Fitting an antibody Fv to a bacterial DUF1874 protein

A surface that mixes hydrophobic side chains, positive charges and exposed backbone poses a chemical problem: a binder must cover the greasy parts without leaving polar groups stripped of water and unpaired. The site considered here, on a bacterial DUF1874 domain-containing protein, is such a surface, built largely from β-strands. Every structure and outcome below is a computed prediction, and none rests on a binding measurement.

The target sequence is: MRTFFGFGVAPSMFPGSCAIGKRELTPEQAKGVIAEGIEPCLNPSHKASIDAMQSRFGIDVAIPVKAPVVKLGFGDRLLVMGVSGLPRLEGRHEYTQAEIDGAKFDFSLWSVSEG

The starting antibody Fv is: VH: EVQLVESGGGLVQPGRSLRLSCTASGFTFSNLDMDWVRQAPGKGLEWVAEIKPSFDDYHTEYAESVKGRFTISRDDSKSIVYLQMNSLRTEDTALYYCTRRSFVITPAGTSSIMDVWGKGTTVTVSS VL: DIQMTQSPSSVSASVGDRVTITCRASQSIGSYLNWYQQKPGKAPKLLIYKASLLQSGVPSRFSGSGSGTDFTLTISSLQPEDFASYFCQQVDSHPYTFGGGTKVEME

A model of the two together, with the target as the first chain:
């Protein structure tokens, strides 16, 4: 069983025919999952998420130079730190600190099963 | 193949108890949320209860109409979901479905779905 | 609780007809709405999720639209196997309530 950790979920990560479970986690529960061992698939361009991961939640996970392609198999899990409440950048390269402070971050654990 | 098979329904008097079972096969039962949904004769569908996997300490949720009277539980070693129904009322008369909850992932986002259903087991509460 | 109001409660139609079923939520649910088909004596079957996306194996004559509070299921050309009851379900927040259903019957 592998557990990946990233900032999002995409259809391409999942097998074509599978059952998908999702569980919402507290930051403490997410840290517990990370402590059990994860493979980072963090997108290095997601600066607001990296900042929140490190400064708000105190999570120290290596940032890949390039986001890896993730293909989940049966029995694998994906831990996701998601964000909501950020505006579109609209030509800007960064969010302001106020925009980041106003965003909501949440954790979820996705499981992949045969069937 | 993926299957859910309910059992344990029957005719009971108001105030009595009944225990339903749902046996799952063909998928990794221990990873997925499970739900009970009921349908009164000639009526629509009513969500009854859910139970999450062991990783979430088997967290449960209940419809207000059954809270305090019904208990959902699961035995992952046997791939069975249970619904213990106490203090039954005539309005609990229904066909009870066991269903599997999964998610679909799209570029537009994710959504919860009930993608596998059993055939149901009938509970009749009558004096 | 979020109430889901379906209309009509029934519709009589013939093979080849266009059938439209509506579902209204008592508060915004975004696009978190599923549609199920239930044939007599059978369990419900998922048709559409996320308001407009077809489940695998569902014929393209079925379509869904809407967001917020108002949603529509359309069968563009009714087939004999489509005579059934149809239910919407919101999956935005617990409890995941169903609409009262719409029975599509042969005229």
């Amino acid at each position: 069983m592998r557990t990946f950790f990233g900032f999002g979920v995409a259809p391409s990560m999942f097998p074509g025919s599978c059952a998908i479970g999702k569980r919402e986690l507290t930051p403490e529960q997410a840290k517990g999952v990370i402590a059990e061992g994860i493979e980072p698939c963090l997108n290095p361009s997601h600066k607001a998420s990296i900042d929140a991961m490190q400064s708000r939640f105190g999570i120290d996970v290596a940032i890949p130079v390039k986001a890896p392609v993730v293909k989940l198999g049966f029995g694998d899990r994906l831990l996701v730190m998601g964000v909501s409440g950020l505006p579109r950048l609209e030509g800007r390269h960064e969010y302001t600190q106020a925009e980041i402070d106003g965003a909501k971050f949440d954790f979820s654990l996705w499981s992949v099963s045969e069937g | 193949e993926v299957q859910l098979v309910e059992s344990g329904g029957g005719l009971v008097q108001p105030g009595r108890s009944l225990r339903l079972s749902c046996t799952a096969s063909g998928f990794t039962f221990s990873n997925l949320d499970m739900d009970w949904v009921r349908q009164a004769p000639g009526k629509g569908l009513e969500w009854v209860a859910e139970i999450k996997p062991s990783f979430d300490d088997y967290h449960t949720e209940y419809a207000e109409s059954v809270k305090g009277r019904f208990t959902i539980s699961r035995d992952d070693s046997k791939s069975i979901v249970y619904l213990q129904m106490n203090s039954l009322r005539t309005e609990d008369t229904a066909l009870y479905y066991c269903t599997r909850r999964s998610f679909v992932i799209t570029p537009a986002g994710t959504s919860s779905i009930m993608d596998v259903w059993g055939k149901g087991t009938t509970v009749t509460v009558s004096s | 609780d979020i109430q889901m109001t379906q209309s009509p409660s029934s519709v009589s139609a013939s093979v080849g007809d266009r059938v439209t079923i509506t579902c209204r939520a008592s508060q915004s649910i975004g696009s978190y709405l599923n549609w199920y088909q239930q044939k007599p004596g059978k369990a419900p079957k998922l048709l559409i999720y996320k308001a407009s996306l077809l489940q695998s194996g569902v014929p393209s004559r079925f379509s869904g639209s809407g967001s917020g509070t108002d949603f529509t299921l359309t069968i563009s050309s009714l087939q004999p196997e489509d005579f059934a009851s149809y239910f919407c379900q919101q999956v935005d927040s617990h409890p995941y309530t169903f609409g009262g259903g719409t029975k599509v019957e042969m005229e």

Binder residues carry the prefix H: for the heavy chain or L: for the light chain, and residues without a prefix belong to the target. Numbering runs sequentially along each chain and follows no antibody scheme.

In the starting model, the heavy chain makes the contacts. CDR-H3 pairs with the backbone of target I20 and covers a hydrophobic patch around P11, F14 and W110. CDR-H2 meets R23, while CDR-H1 lies beside A19 and S113. Each mutant is made from and compared with the template, meaning the best design so far, which at first is the starting Fv.

The mutant H:I105→E is expected to be a much weaker binder. In the template, this CDR-H3 isoleucine nestles among target V9, A10, P11, F14, I20 and W110. With glutamate, no reliable model of the complex emerges. A likely reason is that a carboxylate gives up its water on entering these nonpolar surroundings and finds no opposite charge in return.

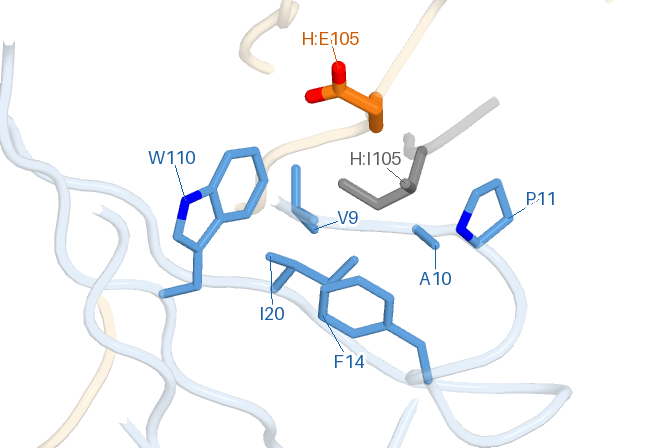
H:I105→E is shown with the old side chain in gray, the new one in orange, and target V9, A10, P11, F14, I20 and W110 in blue. These views use one predicted model apiece and draw its polar contacts as dashes; some don't hold up in repeat predictions, and the text doesn't count them.

Combining H:F55→E, H:I105→V and H:T106→S is expected to give a stronger binder. In CDR-H2, glutamate keeps the phenylalanine's backbone hydrogen bond and packing with R23, gives up contact with L109, and gains a salt bridge to R77. Valine covers the same hydrophobic patch as isoleucine except for I20, and serine, like threonine, only grazes P11. An acid beside the target's arginines is a plausible source of the gain, but the replacements arrive together and none can be credited alone. All three pass into the template.

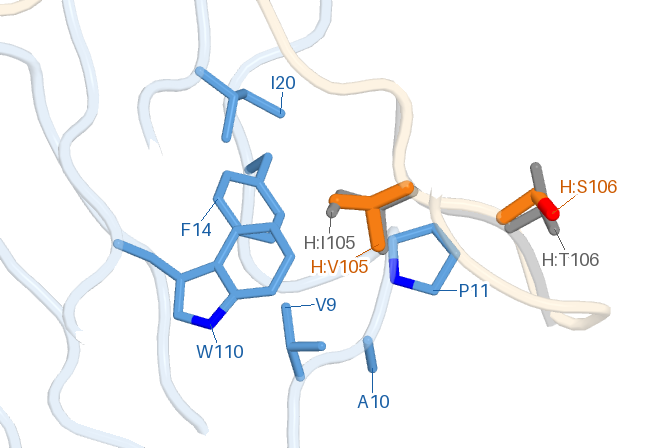
H:I105→V and H:T106→S are shown with target V9, A10, P11, F14, I20 and W110.

With H:L32→Y, the Fv is expected to be a much weaker binder. The CDR-H1 leucine rests against A19, a small side chain on a target strand, whereas the mutant cannot be placed on the target with confidence. Contact with an alanine implies a close approach to the strand, which may leave no room for a long, rigid phenol.

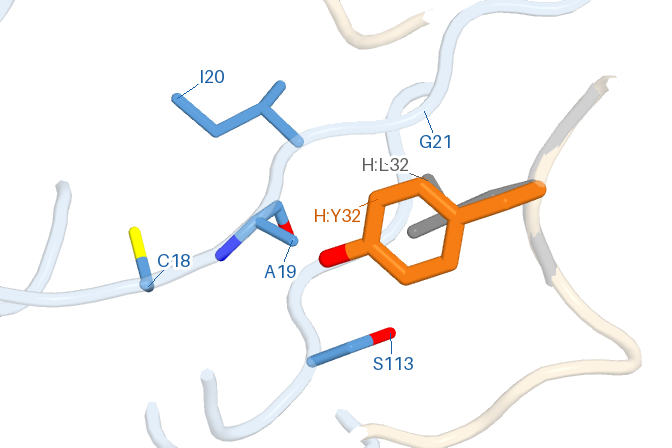
H:L32→Y is laid onto the template's pose beside target C18, A19, I20, G21 and S113.

The replacement H:T28→H is expected to make a weaker binder. Both threonine and histidine merely brush S113 and E114 from this CDR-H1 position, so the local contacts do not explain the result. The losses appear elsewhere: H:N31 gives up its hydrogen bond to S113, and H:V105 its contact with W110. The larger ring may shift how the Fv sits.

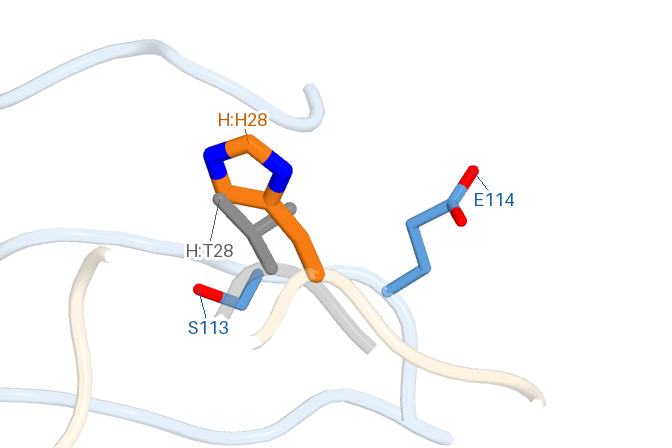
H:T28→H is shown with target S113 and E114.

For H:V105→Q, the expectation is a much weaker binder. Valine lies against V9, A10, P11, F14 and W110, and glutamine leaves the binding mode uncertain. Since glutamine is neutral, charge alone cannot account for both this result and the earlier one with glutamate. The patch seems to prefer a compact, branched hydrocarbon to a longer side chain with a polar tip.

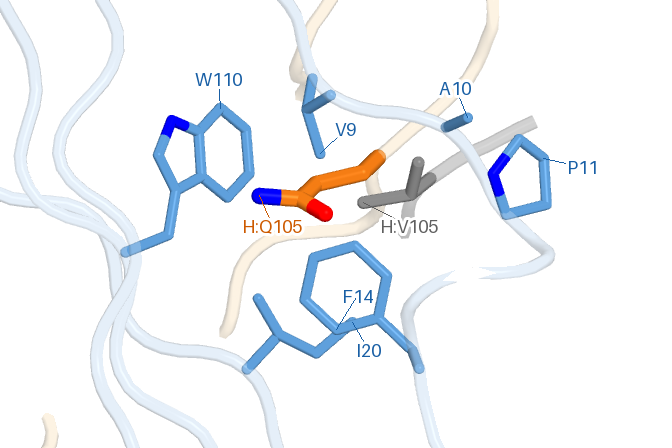
H:V105→Q is laid onto the template's pose among target V9, A10, P11, F14, I20 and W110.

The mutant H:D56→E is expected to be a much weaker binder. The CDR-H2 aspartate lies against R23 and forms a salt bridge with it, but no dependable arrangement is found for glutamate. The charge is unchanged and the side chain is just one methylene longer, which suggests that this ion pair depends on reach and geometry.

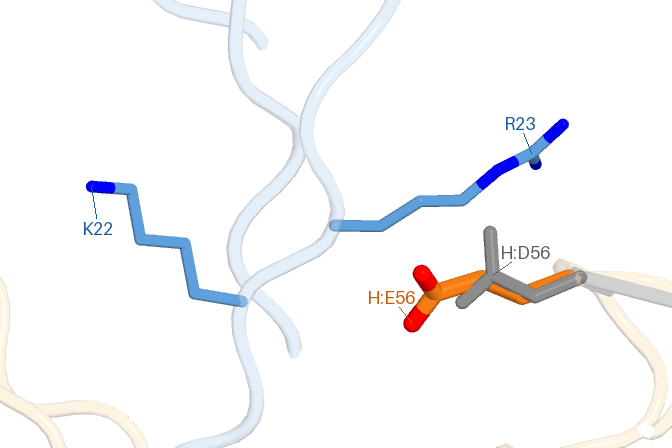
H:D56→E is laid onto the template's pose next to target K22 and R23.

Making the replacement H:R100→Y is expected to yield a much weaker binder. This CDR-H3 arginine donates a hydrogen bond to the backbone of G115, the end of the modelled target chain. The tyrosine mutant has no well-defined bound position. Although tyrosine can also donate a hydrogen bond, its stiff, neutral ring probably cannot stand in for a flexible, positively charged arm.

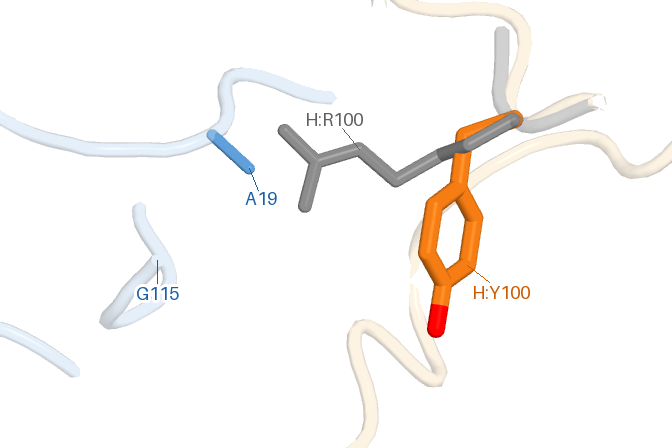
H:R100→Y is laid onto the template's pose with target A19 and G115.

A mutant carrying H:T28→A, H:L32→N and H:S106→T is expected to be a much weaker binder. In the template, H:T28 skims S113 and E114, H:S106 skims P11, and H:L32 sits firmly against A19. The new contacts cannot be modelled reliably. Exchanging a hydrophobic leucine for a polar amide is a reasonable suspect, especially as H:T106 only restores the starting residue, but the combination does not isolate a cause.

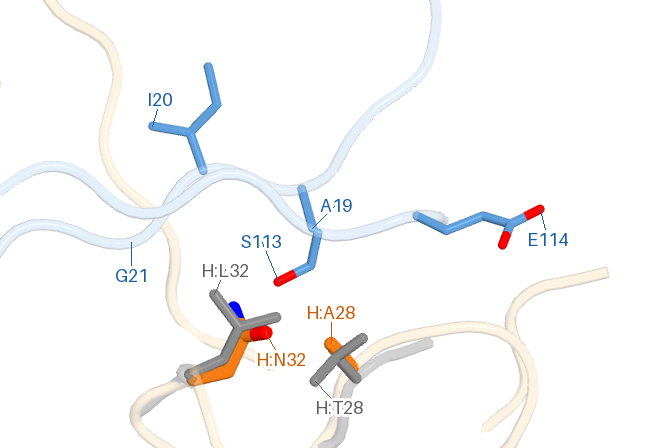
H:L32→N and H:T28→A are laid onto the template's pose near target A19, I20, G21, S113 and E114.

From H:L32→F, a much weaker binder is expected. The leucine's contact with A19 again gives way to an uncertain complex. Phenylalanine lacks tyrosine's hydroxyl and still fares badly, so the shared difficulty is probably the size or flat shape of the ring. Hydrophobicity alone does not appear to satisfy this position.

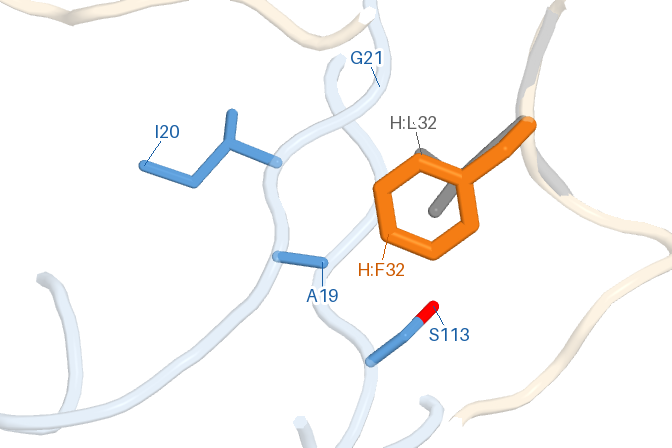
H:L32→F is laid onto the template's pose beside target A19, I20, G21 and S113.

The Fv with H:S106→W is expected to be a much weaker binder. Serine makes only glancing contact with P11, and with tryptophan no trustworthy docking is obtained. So slight a contact hardly explains so large a loss. The position lies between H:V105 and H:P107, which both engage P11, and a bulky indole may crowd the target or distort the loop.

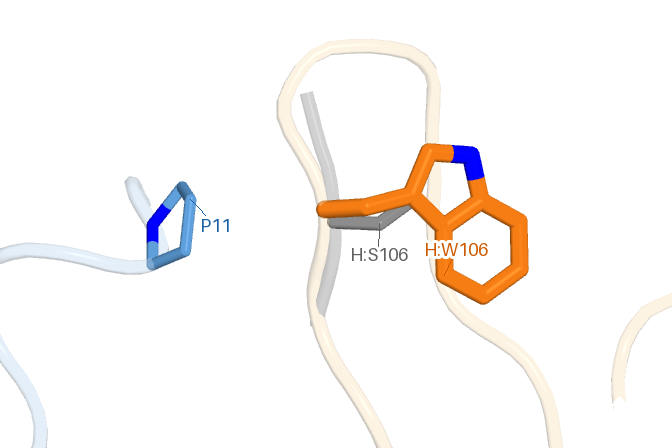
H:S106→W is shown with target P11.

The mutant H:N31→I is expected to be a much stronger binder. The CDR-H1 asparagine offers a hydrogen bond to S113, whereas isoleucine lies along S111, V112 and S113. Nearby, H:T28 now settles against S113 and hydrogen-bonds to it through both backbone and side chain. The gain plausibly comes from covering more of the strand while S113 still has a polar partner. H:I31 joins the template.

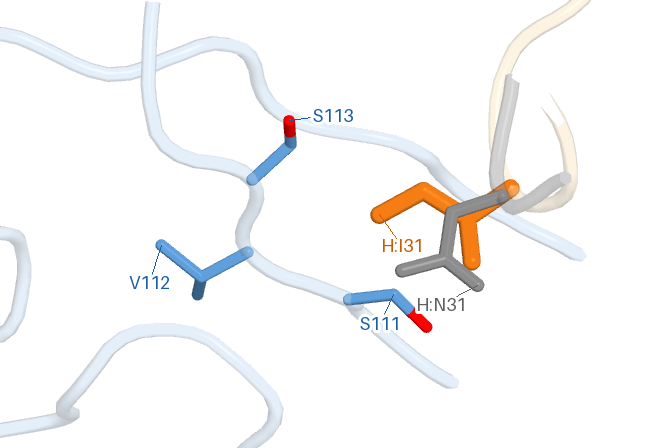
H:N31→I is shown with target S111, V112 and S113.

Together, H:G26→R, H:T28→E and H:S106→Y are expected to produce a much weaker binder. In the template, H:G26 lies at the fringe of E114 and G115, H:T28 hydrogen-bonds to S113, and H:S106 grazes P11. The mutant finds no convincing placement. Arginine may restrict a backbone shape that glycine allows, glutamate may disrupt the bonds to S113, and tyrosine adds bulk where tryptophan is disfavored. Their shares in the loss cannot be separated.

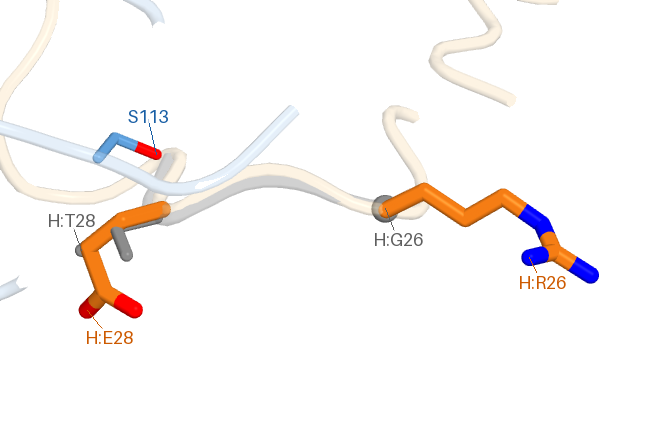
H:T28→E and H:G26→R are laid onto the template's pose with target S113.

With H:P107→I, the design is expected to be a much weaker binder. The CDR-H3 proline fits against target P11, which isoleucine scarcely reaches. Farther away, G115 loses both its contact with framework residue H:V2 and its hydrogen bond from H:R100. Because proline constrains the backbone, its removal may reshape the loop and unsettle distant parts of the interface.

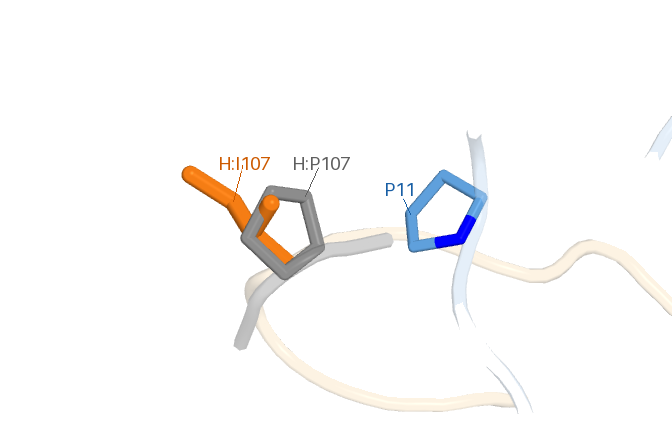
H:P107→I is shown with target P11.

The replacement H:R100→G is expected to leave a much weaker binder. Glycine has no side chain to reach the backbone of G115, and the modelled complex becomes unreliable. Extra loop flexibility may contribute, but since both a large ring and the smallest residue fare poorly, the simpler inference is that arginine's own reach and chemistry matter.

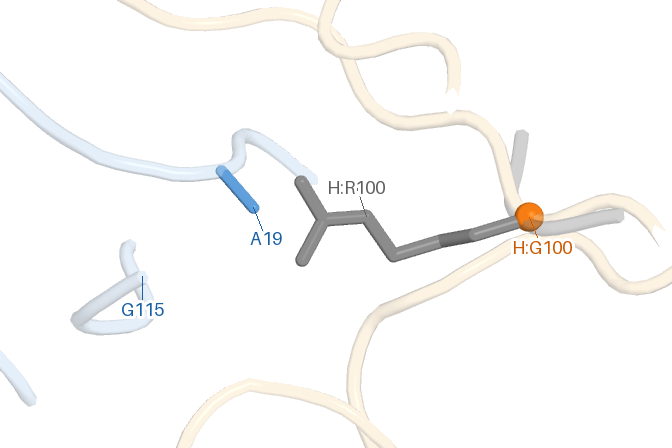
H:R100→G is laid onto the template's pose with target A19 and G115.

For H:S102→F, a much weaker binder is expected. This CDR-H3 serine hydrogen-bonds to the backbone of I20, and the mutant's position on the target is unresolved. Phenylalanine removes the hydroxyl and puts a large ring close to the strand, where it could also disturb the backbone pairing of neighboring H:F103.

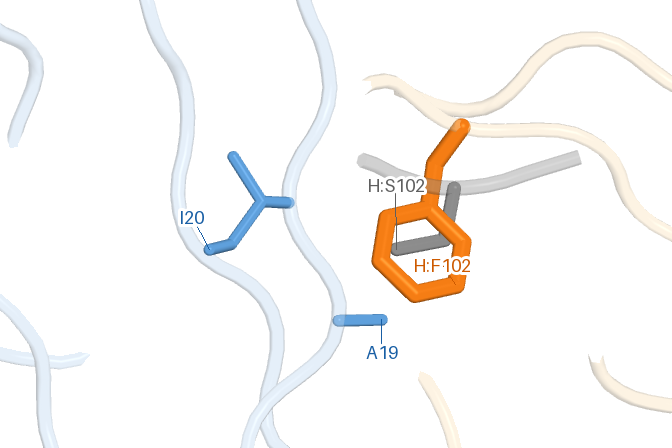
H:S102→F is laid onto the template's pose beside target A19 and I20.

The Fv with H:F103→Y is expected to be a stronger binder. Both residues form a backbone-to-backbone hydrogen bond with I20 and lie against I20, K22 and W110, so the contacts do not reveal the source of the gain. The added hydroxyl may suit a partly exposed position near a lysine, though no new hydrogen bond appears. H:Y103 is carried into the template.

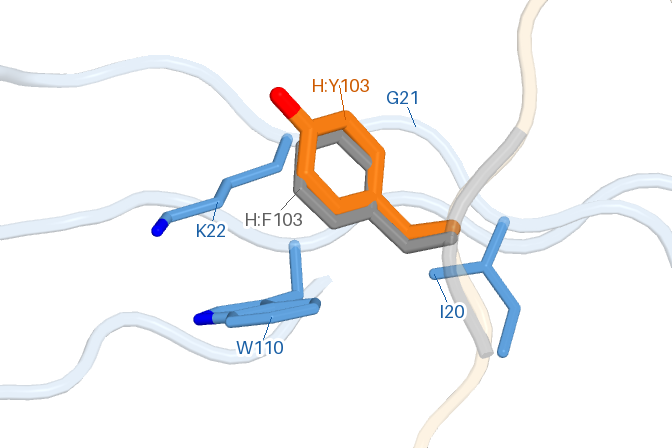
H:F103→Y is shown with target I20, G21, K22 and W110.

The mutant H:Y103→D is expected to be a much weaker binder. Tyrosine pairs with the I20 backbone and covers I20, K22 and W110, while aspartate yields no credible bound model. An acid could in principle keep the backbone bond and attract K22, but this evidently does not suffice. The broad aromatic face shared by phenylalanine and tyrosine is probably what counts.

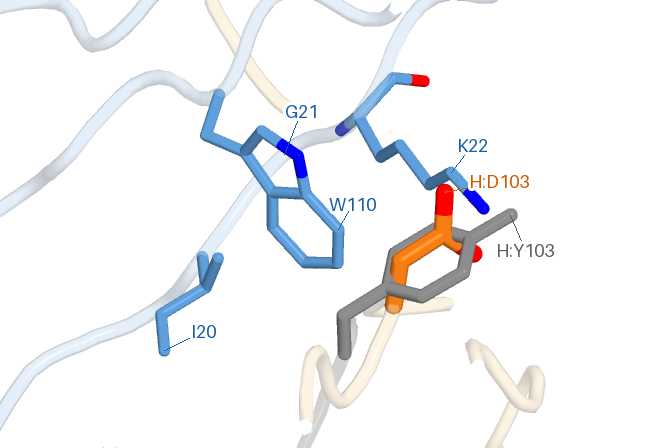
H:Y103→D is laid onto the template's pose with target I20, G21, K22 and W110.

The best design overall carries H:N31→I, H:F55→E, H:F103→Y, H:I105→V and H:T106→S, with the light chain unchanged. It is expected to be a much stronger binder than the starting Fv, and its interface is modelled with confidence.

Its sequence is: VH: EVQLVESGGGLVQPGRSLRLSCTASGFTFSILDMDWVRQAPGKGLEWVAEIKPSEDDYHTEYAESVKGRFTISRDDSKSIVYLQMNSLRTEDTALYYCTRRSYVVSPAGTSSIMDVWGKGTTVTVSS VL: DIQMTQSPSSVSASVGDRVTITCRASQSIGSYLNWYQQKPGKAPKLLIYKASLLQSGVPSRFSGSGSGTDFTLTISSLQPEDFASYFCQQVDSHPYTFGGGTKVEME

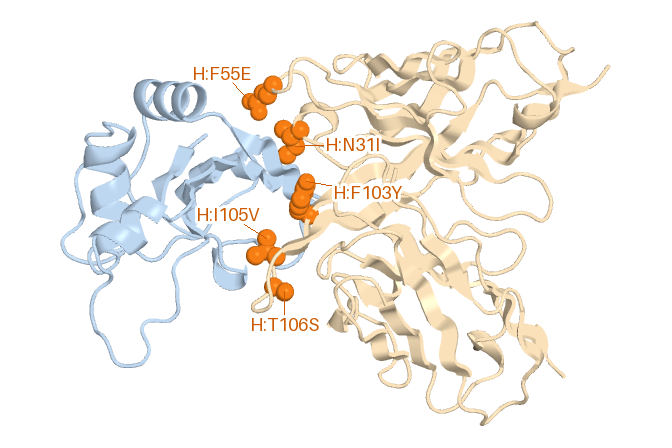
The whole final complex is shown with the target in pale blue, the binder in pale orange, and the side chains that differ from the start as orange spheres.

Against this target, the predictions favor a CDR-H3 that combines backbone recognition with closely fitted hydrophobic contact. Small, polar H:S102 and the main chain at H:103 bond to the I20 backbone, while an aromatic ring at H:103, preferably tyrosine, covers I20, K22 and W110. The patch around P11, F14 and W110 takes valine or isoleucine at H:105, supported by H:P107 and H:T110, and H:R100 holds the backbone of G115. In CDR-H1, the favored arrangement is isoleucine at H:31 along S111 to S113, threonine at H:28 bonding to S113, and leucine at H:32 against A19. In CDR-H2, acids meet the arginines: H:D56 pairs with R23, and H:E55, adopted only in combination, bridges to both R23 and R77 in the final model.

The predictions disfavor polar or charged side chains at H:105, an acid at H:103, and bulky rings at H:32, H:102 or H:106, with a smaller penalty for histidine at H:28. They also argue against giving up H:R100 or H:P107, or lengthening H:D56 even when its charge is kept.